Side-chain changes in a minibinder against a sigma-70 region 4 protein

The starting design was a 94-residue minibinder that laid its first and fourth helices against a largely helical surface of its target, an RNA polymerase sigma-70 region 4 domain-containing protein from Paenibacillaceae. All structures and outcomes described here came from computation, not experiment.

Target sequence: MLLAEQITPYEKVENWLIAYTDWKARLEYAQTELTHIPGLTKALHEVAIYGCGKPNDTLLRTVIHRLEITEYEIPFLQSRIGLIEYAFSALAPEERQFVQLRYQDQLAFSIVMDRLGLSRRAFFYHRKRILQKIYRKIKSRTALLEYDPIDEK

Starting binder sequence: SALKRRQVNELVIGLKAFFASHKISKKLARAFQDFLDATQLALDNGAPPGDTEEVRRRADRVIGVFIADGGSPDDVRMLRRAFKLIVHRLARKN

This is the structural model for those sequences.
């Protein structure tokens, strides 16, 4: 419903902007973790050769973990990050700097004001307009940001 | 597809290795073999919904027997994750 979307709180957008930094960190960690799964291909081959299964009580957990990373965690994070970056493309450079300082660096608003040369009134005016621009870009896809298909059950 | 088959087979290999590292009852071994047979049939047939549902039913039976044999709650959770992934991969449209 279009009217219901007009009342979506700016607090949700702020939380998503903070979460964006966490999503990027999680993605980097997940990609690094994949490079540190030692010997999985060899272990799978050795078990397959014996036909009835060579005993190995950790292999299943490793296979599950790798599949969850490659098929769920990474694609899901990439979609969320991409949506926020799409919204960022609508921002002027100074608006993007505001988002960087306030939400990604999480600086106190007084420090952001000092660095950007903003009065208190100008700070809140720009904040509102930035959050409105971001929300308008993503409002049709907000379900993506609130939903994790792995955790659905 | 080749990716679907590979991912399912890797999970099956992991399951075989897990059960080989445990003493399992004759009932559990039979339930697991029935699951393996249904899974291979589903892969061979391109995973039509009926074959995929049979795999799900046989996976549920493996879990039930494993619990009845005194399987640990942590291992039950791991097995449920593995079976869920197998069924999901089989049901995925190519």
């Amino acid at each position: 419903m279009l009217l219901a979307e007009q009342i979506t709180p700016y607090e949700k957008v702020e939380n998503w902007l903070i979460a964006y930094t966490d999503w990027k960190a999680r993605l980097e960690y997940a990609q690094t973790e994949l490079t540190h799964i030692p010997g999985l291909t060899k272990a799978l081959h050795e078990v397959a050769i014996y036909g009835c299964g060579k005993p190995n009580d950790t292999l299943l957990r490793t296979v599950i973990h790798r599949l969850e990373i490659t098929e769920y965690e990474i694609p899901f994070l990439q979609s969320r990050i991409g949506l926020i970056e799409y919204a960022f493309s609508a921002l002027a450079p100074e608006e993007r700097q505001f988002v960087q300082l306030r939400y990604q660096d999480q600086l106190a608003f007084s420090i952001v004001m000092d660095r950007l040369g903003l009065s208190r009134r100008a700070f809140f005016y720009h904040r509102k307009r930035i959050l409105q621009k971001i929300y308008r870009k993503i409002k049709s896809r907000t379900a993506l940001l609130e939903y994790d298909p792995i955790d659905e059950k | 597809s080749a990716l679907k088959r590979r991912q399912v087979n890797e999970l099956v290999i992991g399951l075989k290795a897990f059960f080989a590292s445990h003493k399992i009852s004759k009932k559990l071994a039979r339930a697991f073999q029935d699951f393996l047979d249904a899974t291979q049939l589903a892969l061979d047939n391109g995973a039509p919904p009926g074959d995929t549902e049979e795999v799900r039913r046989r996976a549920d039976r493996v879990i039930g027997v494993f619990i009845a044999d005194g399987g640990s709650p942590d291992d039950v959770r791991m097995l449920r994750r593995a079976f869920k992934l197998i069924v999901h991969r089989l049901a995925r449209k190519n």

The binder's Leu11, Leu15, Met78, Ala82 and Leu85 covered a nonpolar strip formed by target Leu60, Val63, Ile64 and Leu67. Around it, binder Glu10, Asp75, Arg81 and Arg89 made salt bridges with target Arg66, Arg61, Glu68 and Glu71, respectively. The end of binder helix 1 met a target loop at Pro55 and Asn56. This design was the first parent sequence, the running best on which each candidate was built.

The first candidate, p.Ala20Trp + p.Ser21Arg + p.Arg81Glu, came out far behind in the prediction. Binder Ala20 and Ser21 had rested on target Pro55, where bulky replacements may not have fitted, and a glutamate at 81 would have faced the like charge of target Glu68. The candidate could not be placed reliably, so both explanations remained inferences.

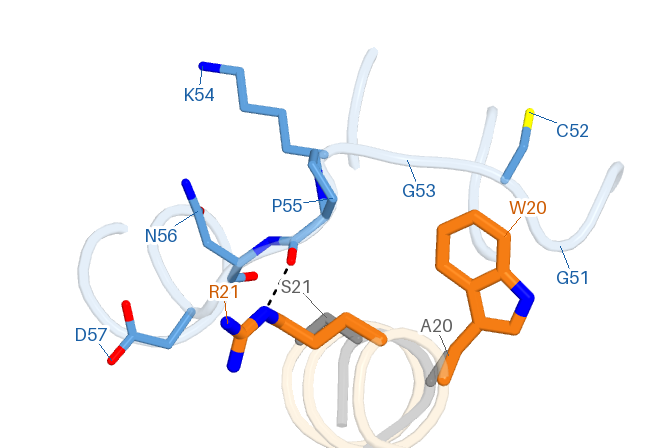
The changes p.Ser21Arg and p.Ala20Trp beside target Pro55, Asn56 and Asp57, with old side chains gray, new ones orange and target residues blue. Dashes in these pictures mark polar contacts in a single prediction; some don't hold up in repeat predictions, and the text doesn't count them.

The pair p.Ala17Leu + p.Arg81Ala also fell far behind in the prediction. Binder Ala17 had touched target Val47 and shared a backbone hydrogen bond with Asn56, a close approach that leucine might have obstructed. Alanine at 81 could not bridge to target Glu68. No dependable arrangement emerged to show which mattered.

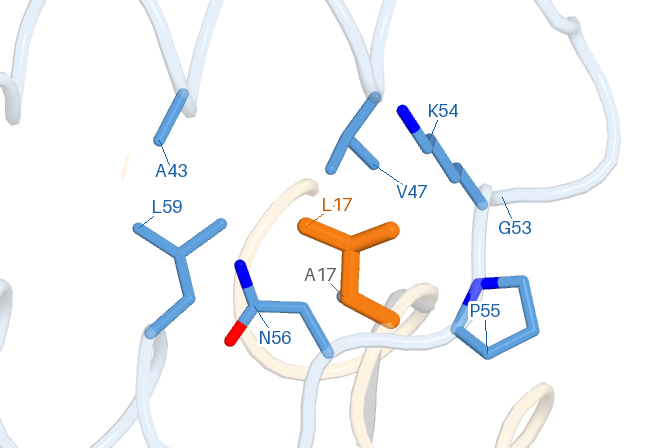
The change p.Ala17Leu, laid onto the parent's pose, near target Val47, Asn56 and Leu59.

With p.Ser21Ile + p.Arg81Phe, the design finished far behind in the prediction. Nonpolar groups replaced a serine beside target Pro55 and Asp57 and an arginine paired with target Glu68. They plausibly suited those acidic neighbours poorly, although the binder's position was too uncertain to tell.

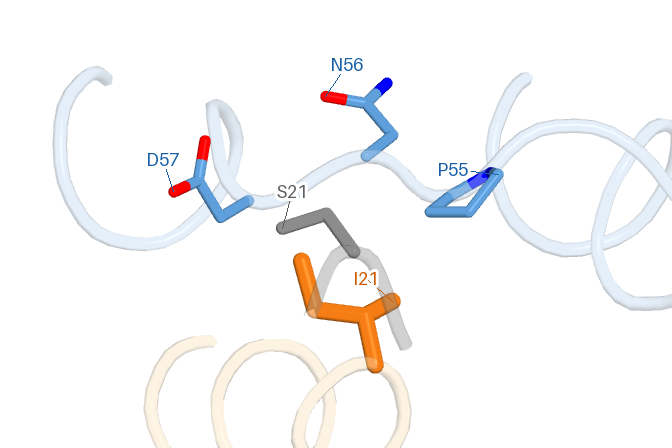
The change p.Ser21Ile beside target Pro55, Asn56 and Asp57.

The candidate p.Gln7Val + p.Met78Leu came out ahead in the prediction. In helix 1, Val7 gave up glutamine's hydrogen bond to target Glu71 but lay against both that residue and Leu67. In helix 4, Leu78 kept methionine's contacts with target Leu60 and Arg61 and added Asp57 and Ile64. Binder Phe18 also settled onto target Asp57 and Leu60, while Ile13 loosened from target Leu44 and Val47. Branched nonpolar side chains may have seated the helices better, though neither change was tested alone. This became the parent sequence.

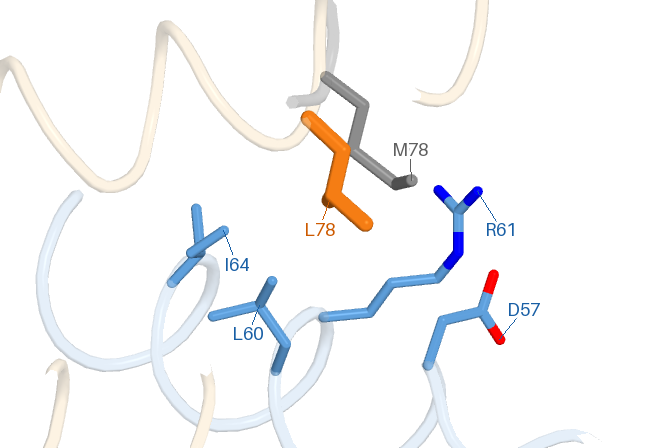
The change p.Met78Leu among target Asp57, Leu60, Arg61 and Ile64.

Against the new parent, p.Ile13Phe + p.Arg81Val landed far behind in the prediction. Phe13, like the isoleucine before it, only grazed target Leu40 and Leu59. Val81 still touched target Ile64 but lost the salt bridge to Glu68, and binder Leu85 slipped off target Leu67 and Glu68. Nonpolar contact alone seemed a poor substitute for arginine's reach and charge.

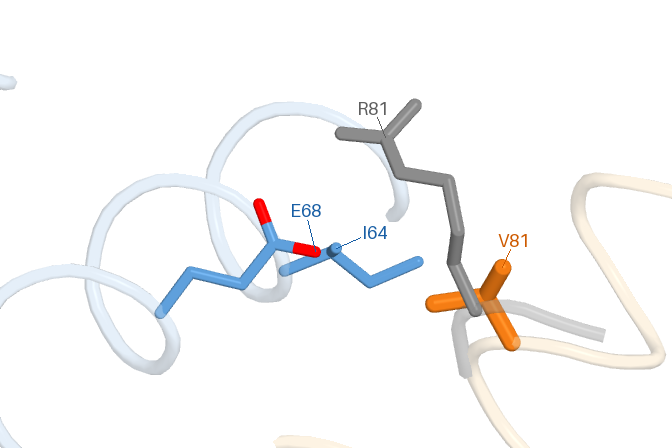
The change p.Arg81Val beside target Ile64 and Glu68.

The combination p.Glu10Gln + p.Asp51Glu came out about level in the prediction and was not carried forward. Gln10 lost the salt bridge to target Arg66 and only brushed Leu40 and Val63. Binder position 51, in helix 3, had no lasting target contact in either form. The bridge to Arg66 therefore appeared dispensable.

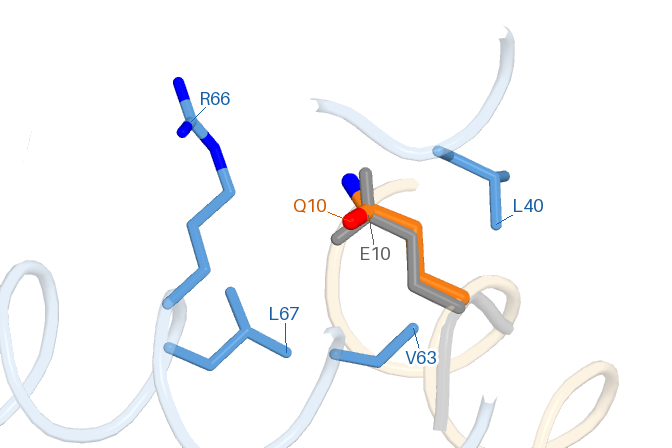
The change p.Glu10Gln near target Leu40, Val63, Arg66 and Leu67.

The prediction put p.Leu11Phe + p.Lys84Met behind the parent sequence. Phe11 retained leucine's contacts with target Val63 and Leu67 and reached Ile64, while binder position 84 stayed marginal. However, binder Val7 and Leu85 both lost target Leu67, and Leu85 also lost Ile64. The ring may have won its extra contact by displacing its neighbours.

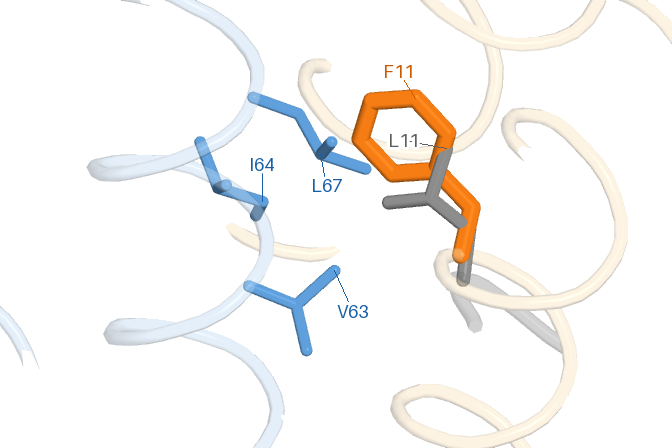
The change p.Leu11Phe against target Val63, Ile64 and Leu67.

Next, p.Ala2Ser + p.Gly14Ala + p.Asn94Asp finished ahead in the prediction. Binder Gly14 had scarcely reached target Leu59 and Leu60, whereas alanine's methyl group nestled against both and against Val63. Binder Ile13 regained target Leu44, His22 met target Pro55, and Ser21 hydrogen-bonded to the backbone of target Asn56. Positions 2 and 94 made no steady contact before or after. Ala14, which filled space and is generally better than glycine at stabilizing a helix, was thus the likeliest contributor, though it was not isolated. All three changes entered the parent sequence.

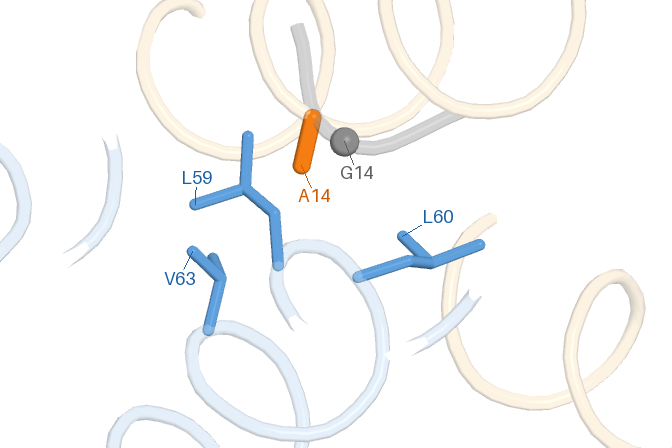
The change p.Gly14Ala beside target Leu59, Leu60 and Val63.

Built on that parent, p.Leu11Trp + p.His22Trp came out far behind in the prediction. Binder Leu11 had lain on target Val63 and Leu67, and His22 on target Pro55, but the new complex was too uncertain for contacts to be assigned. Crowding at position 11 would be consistent with the earlier phenylalanine result.

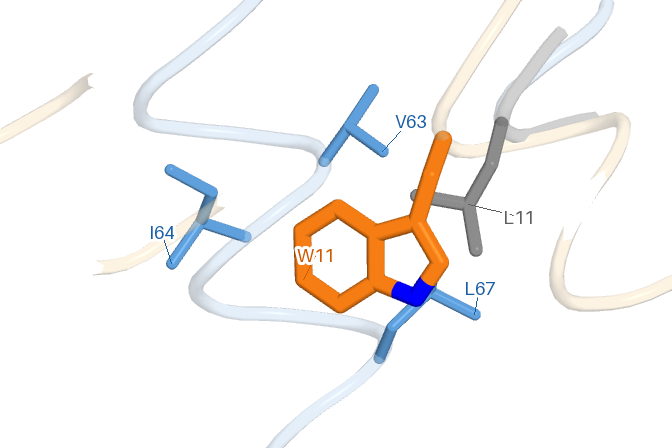
The change p.Leu11Trp near target Val63, Ile64 and Leu67.

The changes p.Leu78Ala + p.Arg81Tyr left the design far behind in the prediction. Ala78 merely skimmed target Leu60, Arg61 and Ile64, which leucine had covered. Tyr81 kept target Ile64 and offered Glu68 a hydrogen bond in place of the salt bridge, while binder Leu85 lost target Leu67, Glu68 and Glu71. A restored bridge from binder Asp75 to target Arg61 apparently could not offset the lost packing and charge pairing.

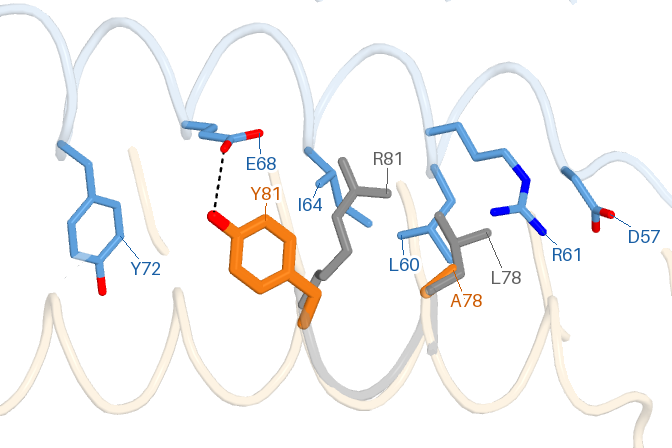
The changes p.Leu78Ala and p.Arg81Tyr along target Leu60, Arg61, Ile64 and Glu68.

The candidate p.Val7Ala + p.Ala14Asn + p.Ser21Trp trailed far behind in the prediction. Ala7 hardly reached target Leu67, and Asn14 held target Leu60 but not Leu59 or Val63. Trp21 stayed on target Pro55 and Asn56, with a hydrogen bond to the latter, while binder Ile13 lost target Leu40 and Leu44. A polar amide probably suited the nonpolar site at 14 poorly, though the other changes may have shared the cost.

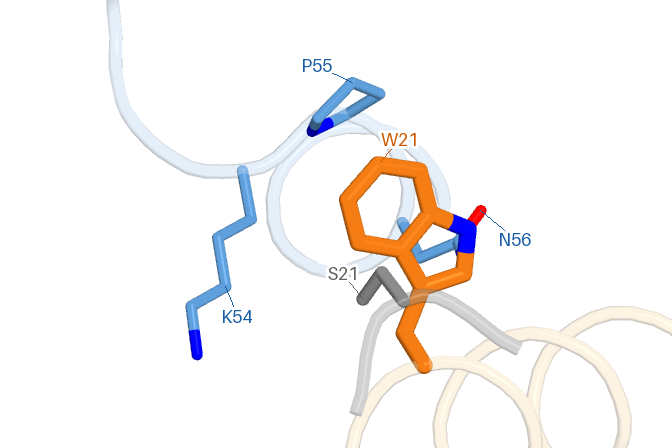
The change p.Ser21Trp beside target Lys54, Pro55 and Asn56.

In the prediction, p.Glu10Phe + p.Lys84Ala + p.Leu85Met ended far behind. Phe10 exchanged the bridge to target Arg66 for contacts with Leu34 and Ile37, keeping Leu40, and Ala84 lost lysine's faint contacts. Met85 held target Ile64, Leu67 and Glu68 but not Glu71 or Tyr72, and binder His88 also left Tyr72. The new contacts on helix 1 seemingly did not repay these losses on helix 4.

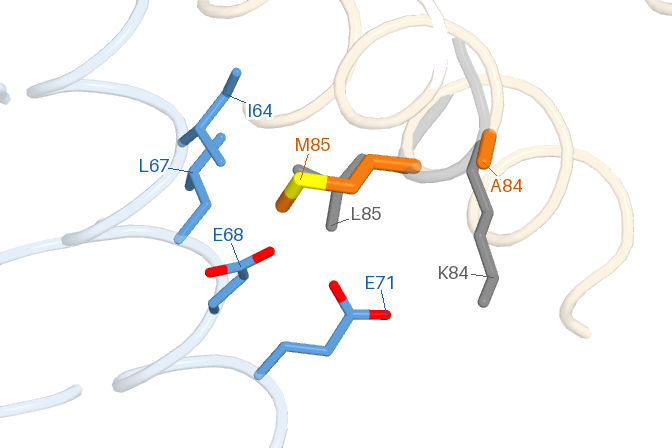
The changes p.Leu85Met and p.Lys84Ala near target Ile64, Leu67, Glu68 and Glu71, with the old binder laid onto the new pose.

The pair p.Glu10Pro + p.Arg89Asn came out far behind in the prediction. Pro10 touched target Leu40 and Leu44 but could not pair with Arg66, and the short, neutral Asn89 lost the salt bridge to target Glu71. Since glutamine had been tolerated at 10, proline's disruption of helical hydrogen bonding or the loss of Arg89 seemed a likelier cause than the missing glutamate.

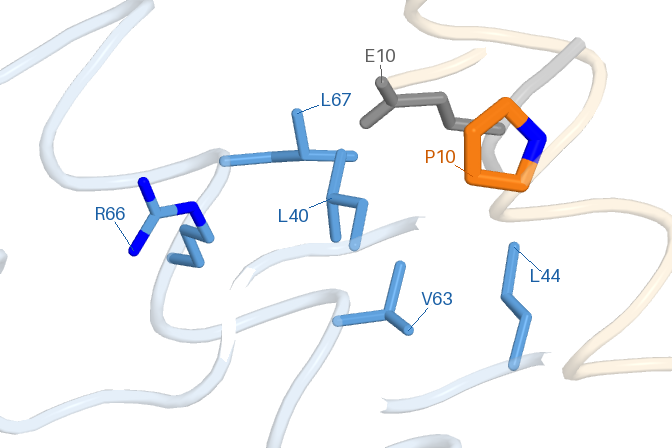
The change p.Glu10Pro near target Leu40, Leu44 and Arg66.

With p.Glu10Tyr + p.Ala82Trp + p.His88Ile, the binder dropped far behind in the prediction. Its Ala82 had sat against target Ile64 and its His88 against target Tyr72, while Glu10 had paired with target Arg66. No trustworthy placement was found, but tryptophan in a space occupied by a methyl group could have forced the helices apart.

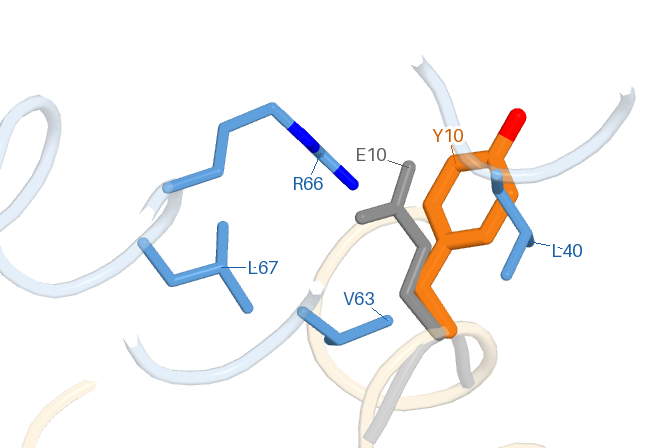
The change p.Glu10Tyr, laid onto the parent's pose, near target Leu40, Val63, Arg66 and Leu67.

The prediction placed p.Ser21Tyr + p.Ala82Trp + p.His88Asn far behind as well. Again the binder's position was unresolved, and the shared Trp82 suggested crowding at target Ile64. Added bulk beside target Pro55, or removal of the histidine ring from its contact with target Tyr72, could also have contributed.

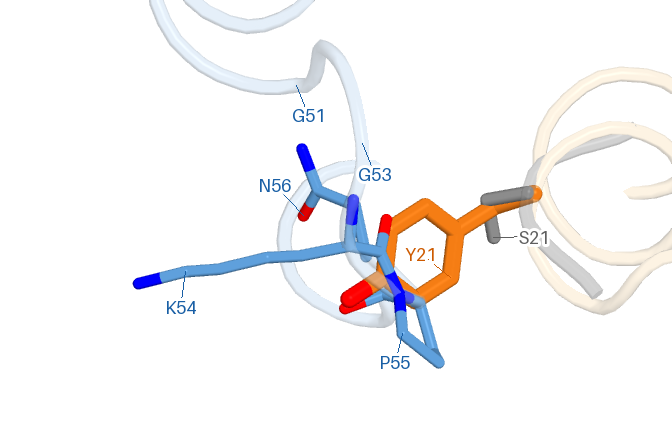
The change p.Ser21Tyr, laid onto the parent's pose, beside target Lys54, Pro55 and Asn56.

The best design overall carried p.Ala2Ser + p.Gln7Val + p.Gly14Ala + p.Met78Leu + p.Asn94Asp. It came out far ahead of the starting design in the prediction, with a confidently modelled interface.

Final binder sequence: SSLKRRVVNELVIALKAFFASHKISKKLARAFQDFLDATQLALDNGAPPGDTEEVRRRADRVIGVFIADGGSPDDVRLLRRAFKLIVHRLARKD

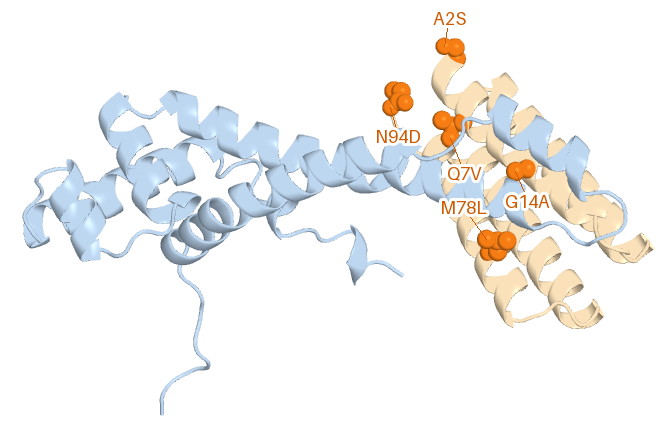
The whole final complex, with the target pale blue, the binder pale orange and side chains that differ from the start as orange spheres.

Against this target, the predictions favored closely fitted aliphatic side chains over the strip from Leu59 to Leu67. Binder Val7, Leu11, Ala14 and Leu15 supplied them from helix 1, and Leu78, Ala82 and Leu85 from helix 4. Binder Ile13 extended the surface to target Leu40 and Leu44, and Phe18 covered target Asp57 and Leu60. At the edges, the favored design offered arginines at 81, 89 and 92 to target Glu68 and Glu71, histidine at 88 to target Tyr72, and a small, hydrogen-bonding serine at 21 to the loop at target Asn56. The charge at binder position 10 appeared optional.

The predictions disfavored candidates with added bulk at binder positions 11, 21 or 82, alanine at 7 or 78, asparagine at 14, proline or an aromatic ring at 10, or any tested replacement of Arg81. Because the changes always came in groups, these preferences were inferences, firmest where several different candidates agreed.